Antibody replacements against a Fibrobacter cupin

The target is a Cupin 2 conserved barrel domain-containing protein from Fibrobacter sp., possibly just one domain of it. Its site spans several strands and the neighboring loops and helical residues, mixing hydrophobic and charged side chains.

Target sequence: MVVQPHREFQMIGGTKRTQVAVMVIFPGEFCSSEDIEDLRSDQWFYIISGSGMAKVEHSDIKISKGSMLLVEAGERYQIISTVEQLSILNFFVPQ

Starting antibody Fv: VH: EVQLVQSGPELKKPGASVKVSCKASGYTFTRYVINWVRQAPGQGLEWMGWILSNTGEATYADDFKGRFVFSLDTSVSTAYLQISSLKAEDTAVYYCERLSEEGNWGQGTLVTVSS VL: DIQVTQSPSSLSASVGDRVTITCITSTDIGNDLNWYQQKPGKVPKLLISGASKLLPGVPSRFSGSGSGTDFTLTISSLQPEDVATYYCLQHYTFPWTFGQGTKVEIK

Binder residues are marked HC (heavy chain) or LC (light chain) and numbered sequentially along each chain; unmarked residues belong to the target. All structures and outcomes are computed, and none has been confirmed by experiment. Each mutant is built on and compared with the baseline, the best design so far.

1. What does LC D32→E + LC P95→I do in CDR-L1 and CDR-L3? It is predicted to improve binding and becomes the baseline. The longer acid keeps the hydrogen bond to S51 and salt bridge with K62, while LC 95 has no steady contact either way. LC F94 gains K55 and HC Y32 loses its hydrogen bond to H6. These shifts do not single out either replacement.

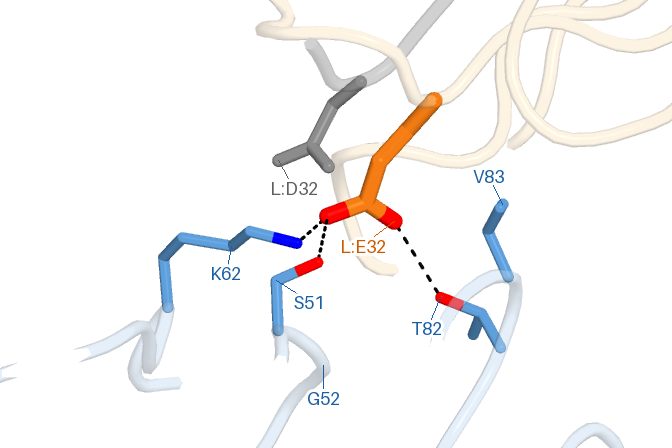
LC D32→E near S51 and K62, with the old side chain gray, the new one orange and target residues blue. Dashes in these pictures mark polar contacts in a single prediction; only those that persist from model to model count as bonds in the text.

2. How does HC Y32→F + HC V33→D fare in CDR-H1? It is predicted to destabilize the complex greatly. In the baseline, HC Y32 lies against G28 and hydrogen-bonds to E29, while HC V33 touches F30 and bonds backbone to backbone with G28. The mutant cannot be placed reliably, so its contacts are unknown. A charge beside F30 may be costly.

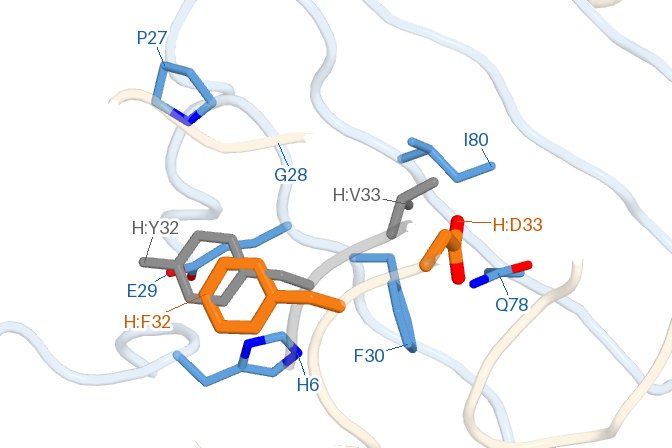
HC Y32→F + HC V33→D near G28, E29 and F30.

3. What follows from HC E57→D + LC H91→Y, in CDR-H2 and CDR-L3? The pair is predicted to stabilize the complex and is carried forward. The shorter acid gives up a salt bridge with K55 and a hydrogen bond to Q78, which it now only grazes. Tyrosine meets V83 as histidine did, and LC F94 gains I61. Better packing may outweigh the lost bridge.

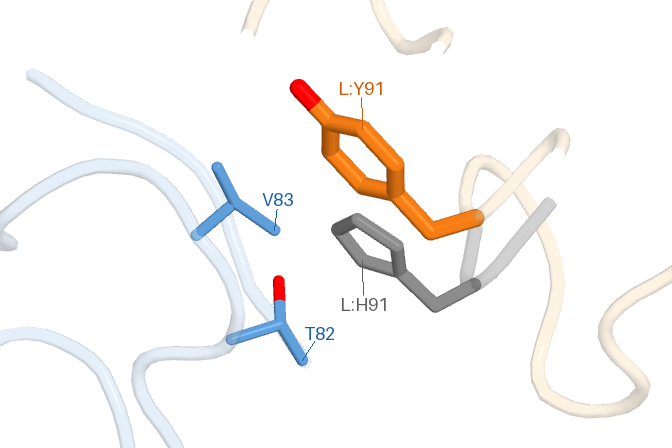
LC H91→Y near T82 and V83.

4. What about LC Y91→R + LC F94→I, both in CDR-L3? Binding is predicted to be severely impaired. Arginine keeps V83, adding a salt bridge with E84 and a backbone hydrogen bond with K62. Isoleucine keeps M53 and D60 but loses K55 and I61. The new polar contacts apparently cannot make up for removing two aromatic rings.

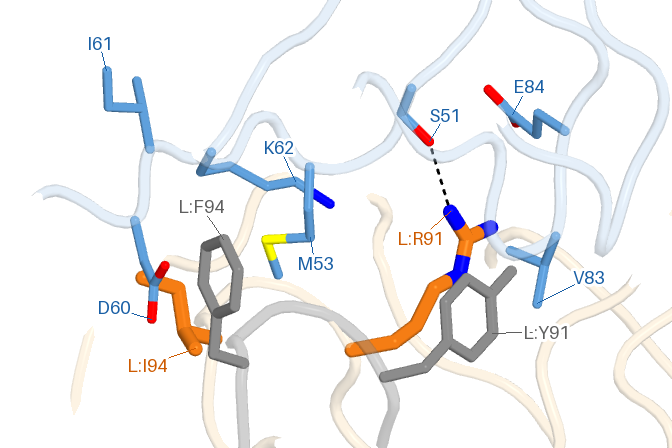
LC F94→I + LC Y91→R near M53, I61, V83 and E84.

5. What happens with HC T30→I + LC T93→M, in CDR-H1 and CDR-L3? This mutant is predicted to impair binding. HC 30 still only skims F30. Where threonine brushed M53, methionine engages M53, D60, I61 and K62, and its neighbors gain contacts too. However, LC Y92 loses its backbone bond with K62, HC W50 loses T82 and HC L52 loses I80, suggesting that added bulk displaces useful interactions.

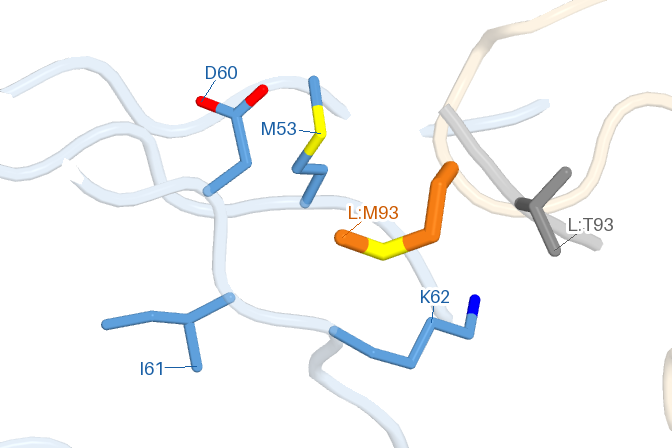
LC T93→M near M53, D60, I61 and K62.

6. How does the complex respond to HC S53→P in CDR-H2 + LC S49→D in the framework? Strong destabilization is predicted. Glancing contacts become fuller, proline with F30 and aspartate with V83, but HC Y32 loses its bond to E29. Proline may strain the loop, or the acid may sit poorly against hydrophobic V83.

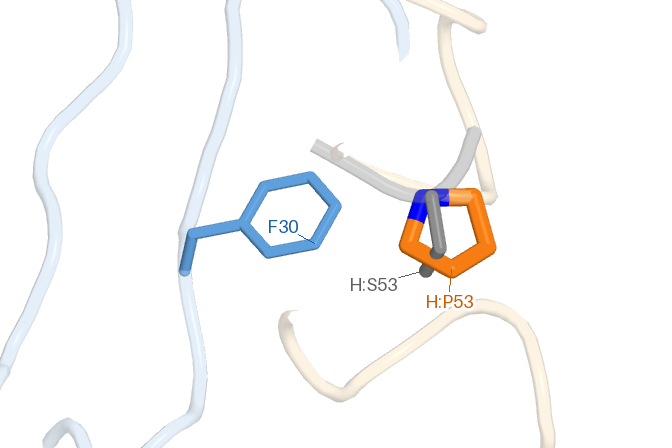
HC S53→P near F30.

7. What is the effect of HC N54→V + LC Y91→S, in CDR-H2 and CDR-L3? They are predicted to impair binding sharply. Valine keeps F30 but lacks asparagine's hydrogen bond to D35. Serine scarcely reaches V83, while HC W50 loses T82 and LC F94 loses I61. Removing the ring plausibly loosens the surrounding packing.

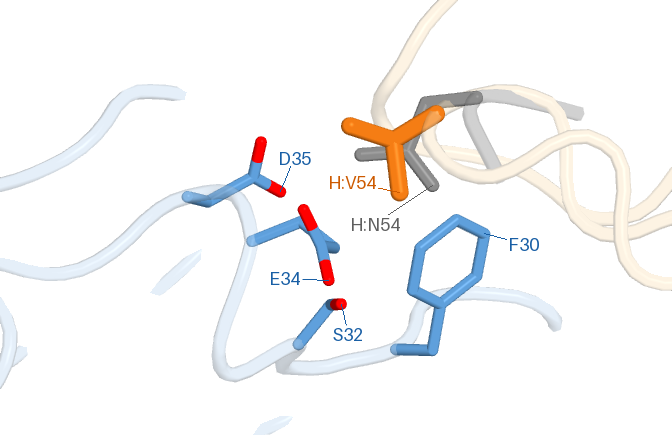
HC N54→V near F30 and D35.

8. What comes of HC Y32→F in CDR-H1 with HC S53→T + HC N54→L in CDR-H2? The trio is predicted to improve binding and becomes the baseline. Phenylalanine stays against G28 and E29, threonine grazes F30 as serine did, and leucine keeps F30. Hydrogen bonds to E29 and D35 disappear, so a more hydrophobic surface around F30 may be the benefit. In hindsight, HC V33→D is the likelier problem in mutant 2.

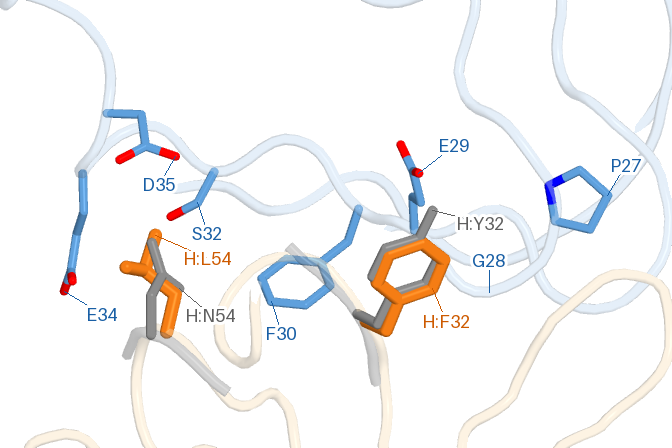
HC Y32→F + HC N54→L near G28, E29, F30 and D35.

9. How does HC L52→V in CDR-H2 fare with LC Y91→P + LC Y92→W in CDR-L3? The complex is predicted to be destabilized. Valine retains F30 and Q78 but loses K55 and I80. The LC replacements preserve their contacts with V83 and K62, although HC L99 loses T82. Thinner packing is a possible cause, with no single replacement isolated.

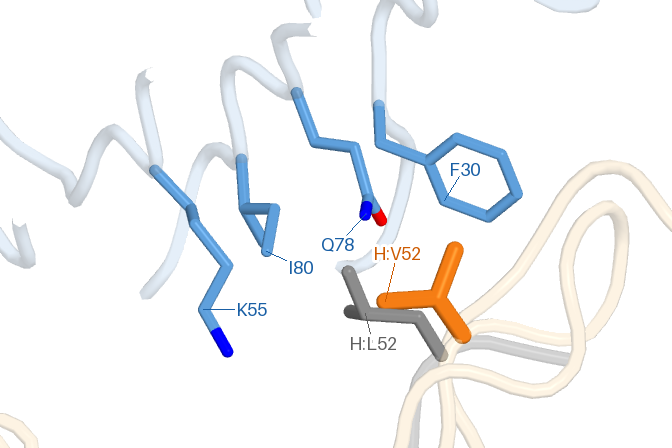
HC L52→V near F30, K55, Q78 and I80.

10. What does HC E102→Y + LC W96→F do in CDR-H3 and CDR-L3? It is predicted to impair binding. HC 102 makes no lasting contact in either form, phenylalanine meets T82 as tryptophan did, and HC R31 gains H6. The contacts leave the decline unexplained, though a smaller ring may fill the space less well.

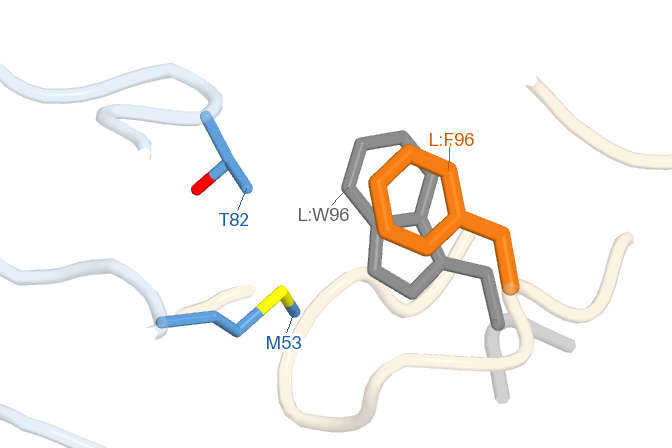
LC W96→F near M53 and T82.

11. What about HC R31→S + HC S100→G, in CDR-H1 and CDR-H3? Predicted binding is essentially unchanged, so the baseline stays. Serine gives up salt bridges with E8 and E29, but escapes the like charge of R7 and gains a backbone hydrogen bond with F30. These effects may cancel. HC 100 remains at the fringe of P27 and G28.

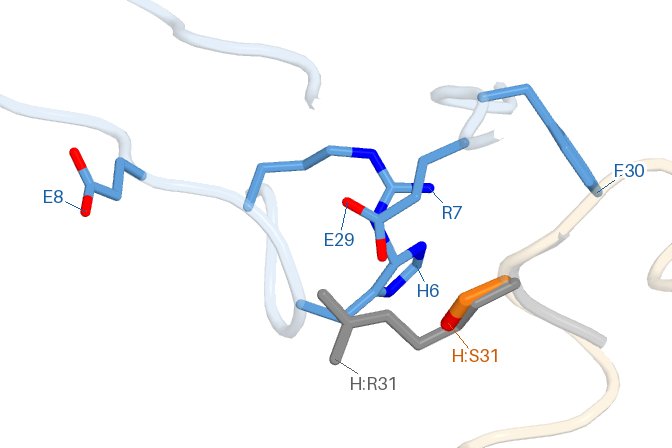
HC R31→S near R7, E8, E29 and F30.

12. And HC R31→S + LC W96→F? Together they are predicted to destabilize the complex greatly. Serine again trades the salt bridges for the F30 backbone bond, also hydrogen-bonding to H6, while phenylalanine keeps T82. Both mutants with LC W96→F fall behind, which suggests tryptophan matters, but the contacts do not explain this larger drop.

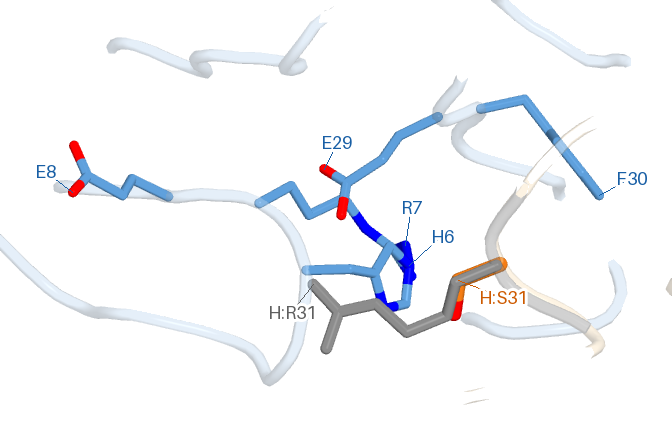
HC R31→S near H6, E8, E29 and F30.

13. What follows from HC L52→V + HC E101→Y, in CDR-H2 and CDR-H3? Predicted stability hardly moves, and the baseline stands. Valine again loses K55 and I80, and tyrosine only brushes P27, where glutamate rested. Unless tyrosine compensates, valine is tolerated, pointing toward the LC replacements in mutant 9.

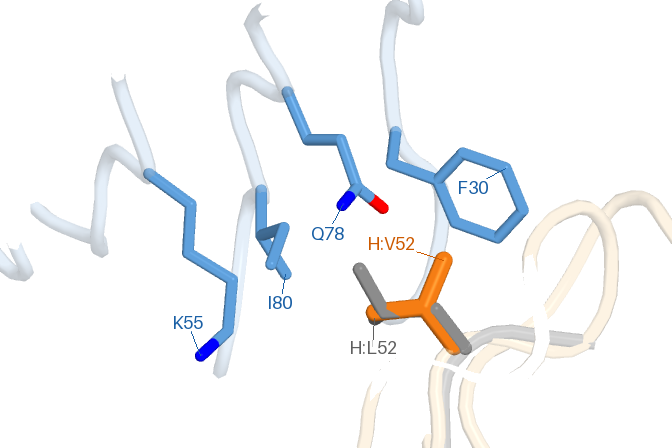
HC L52→V near F30, K55, Q78 and I80.

14. What happens with HC R31→L + HC D57→S, in CDR-H1 and CDR-H2? A large impairment of binding is predicted. Leucine exchanges the salt bridges for contact with H6 and the F30 backbone bond. Serine merely grazes K55, dropping the hydrogen bond aspartate makes to Q78 in this baseline. Losing polar partners at both positions may be the cost.

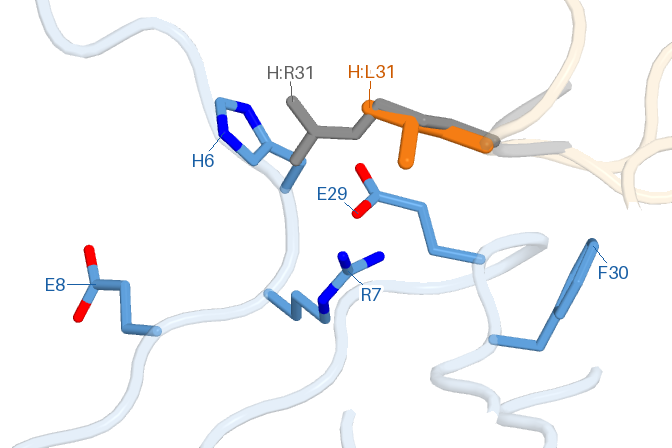
HC R31→L near H6, R7, E8 and E29.

15. How does HC L52→M + HC T53→E fare in CDR-H2? It is predicted to destabilize the complex strongly. Methionine keeps all of leucine's partners and glutamate, like threonine, skims F30, but HC V33 loses F30. These small changes explain little, although an acid near E34 and D35 could be unfavorable.

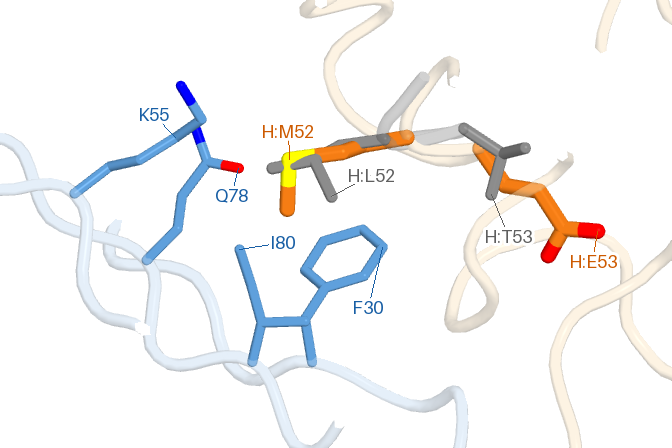
HC L52→M + HC T53→E near F30, Q78 and I80.

16. What is the effect of HC V33→E + HC T55→D, in CDR-H1 and CDR-H2? Binding is predicted to be heavily impaired. Glutamate keeps F30 and bonds to Q78 but loses the G28 backbone bond. Aspartate abandons threonine's contacts with E34 and Q78, and HC L52 loses F30 and Q78. Despite new salt bridges elsewhere, the acids appear to disrupt the packing around F30.

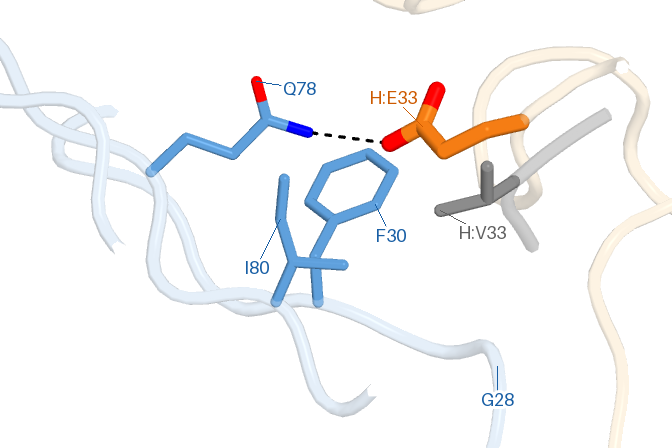
HC V33→E near G28, F30 and Q78.

17. What about HC L54→A + LC S49→N + LC Y92→W, in CDR-H2, the framework and CDR-L3? These are predicted to destabilize the complex. Alanine still touches F30, presumably covering less of it, and asparagine meets V83 more fully than serine. Tryptophan stays against K62 but loses the backbone bond. Either loss could contribute.

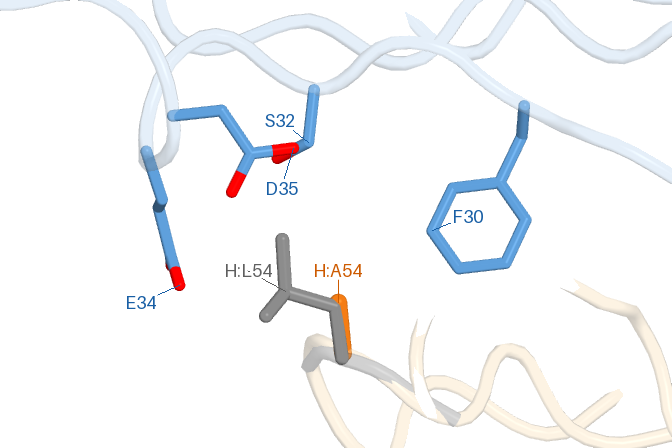
HC L54→A near F30, E34 and D35.

18. What comes of HC R31→L + HC T55→S + HC S100→I, across the three HC CDRs? The combination is predicted to impair binding severely. Leucine again replaces the salt bridges with H6 and F30 contacts. Serine keeps Q78 but loses E34, isoleucine stays peripheral, and HC E101 loses P27. Both mutants with HC R31→L fare badly, hinting that leucine suits this charged patch poorly.

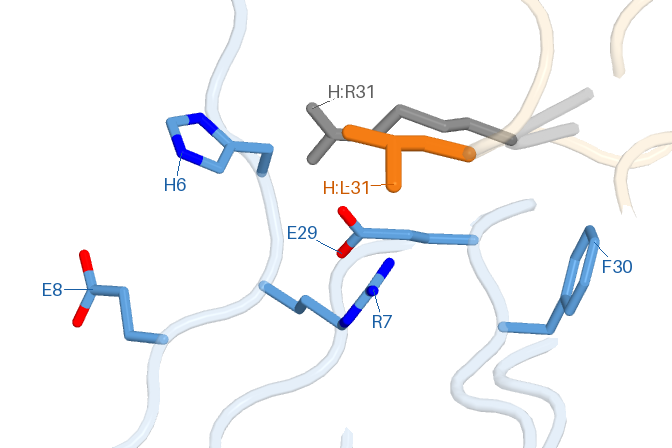
HC R31→L near H6, R7, E8 and E29.

The best design is mutant 8, carrying HC Y32→F + HC S53→T + HC N54→L + HC E57→D + LC D32→E + LC H91→Y + LC P95→I. It is predicted to bind far better than the start, with moderate confidence in the modelled interface.

Final sequence: VH: EVQLVQSGPELKKPGASVKVSCKASGYTFTRFVINWVRQAPGQGLEWMGWILTLTGDATYADDFKGRFVFSLDTSVSTAYLQISSLKAEDTAVYYCERLSEEGNWGQGTLVTVSS VL: DIQVTQSPSSLSASVGDRVTITCITSTDIGNELNWYQQKPGKVPKLLISGASKLLPGVPSRFSGSGSGTDFTLTISSLQPEDVATYYCLQYYTFIWTFGQGTKVEIK

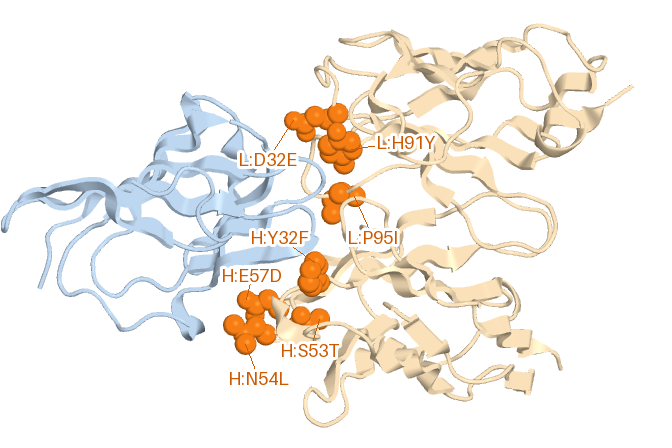
The final complex, with the target pale blue, the binder pale orange and changed side chains as orange spheres.

Since every mutant combines replacements, preferences at single positions are inferences. The predictions favor hydrophobic cover over G28, F30 and I80, supplied by HC F32, HC V33, HC W50, HC L52 and HC L54, with the backbone bond to G28 intact. They also favor aromatic rings: LC Y91 against V83, LC Y92 against K62, LC F94 against M53 and I61, and LC W96 against T82.

Around this packing, the favored design pairs LC E32 with S51 and K62, HC T55 and HC D57 with Q78, HC T59 with K55, and HC R31 with E8 and E29, though serine can be tolerated at HC 31. The predictions argue against acids at HC 33, HC 53 or HC 55, leucine at HC 31, and shrinking or removing the CDR-L3 rings. Extra contacts or salt bridges alone do not ensure better predicted binding.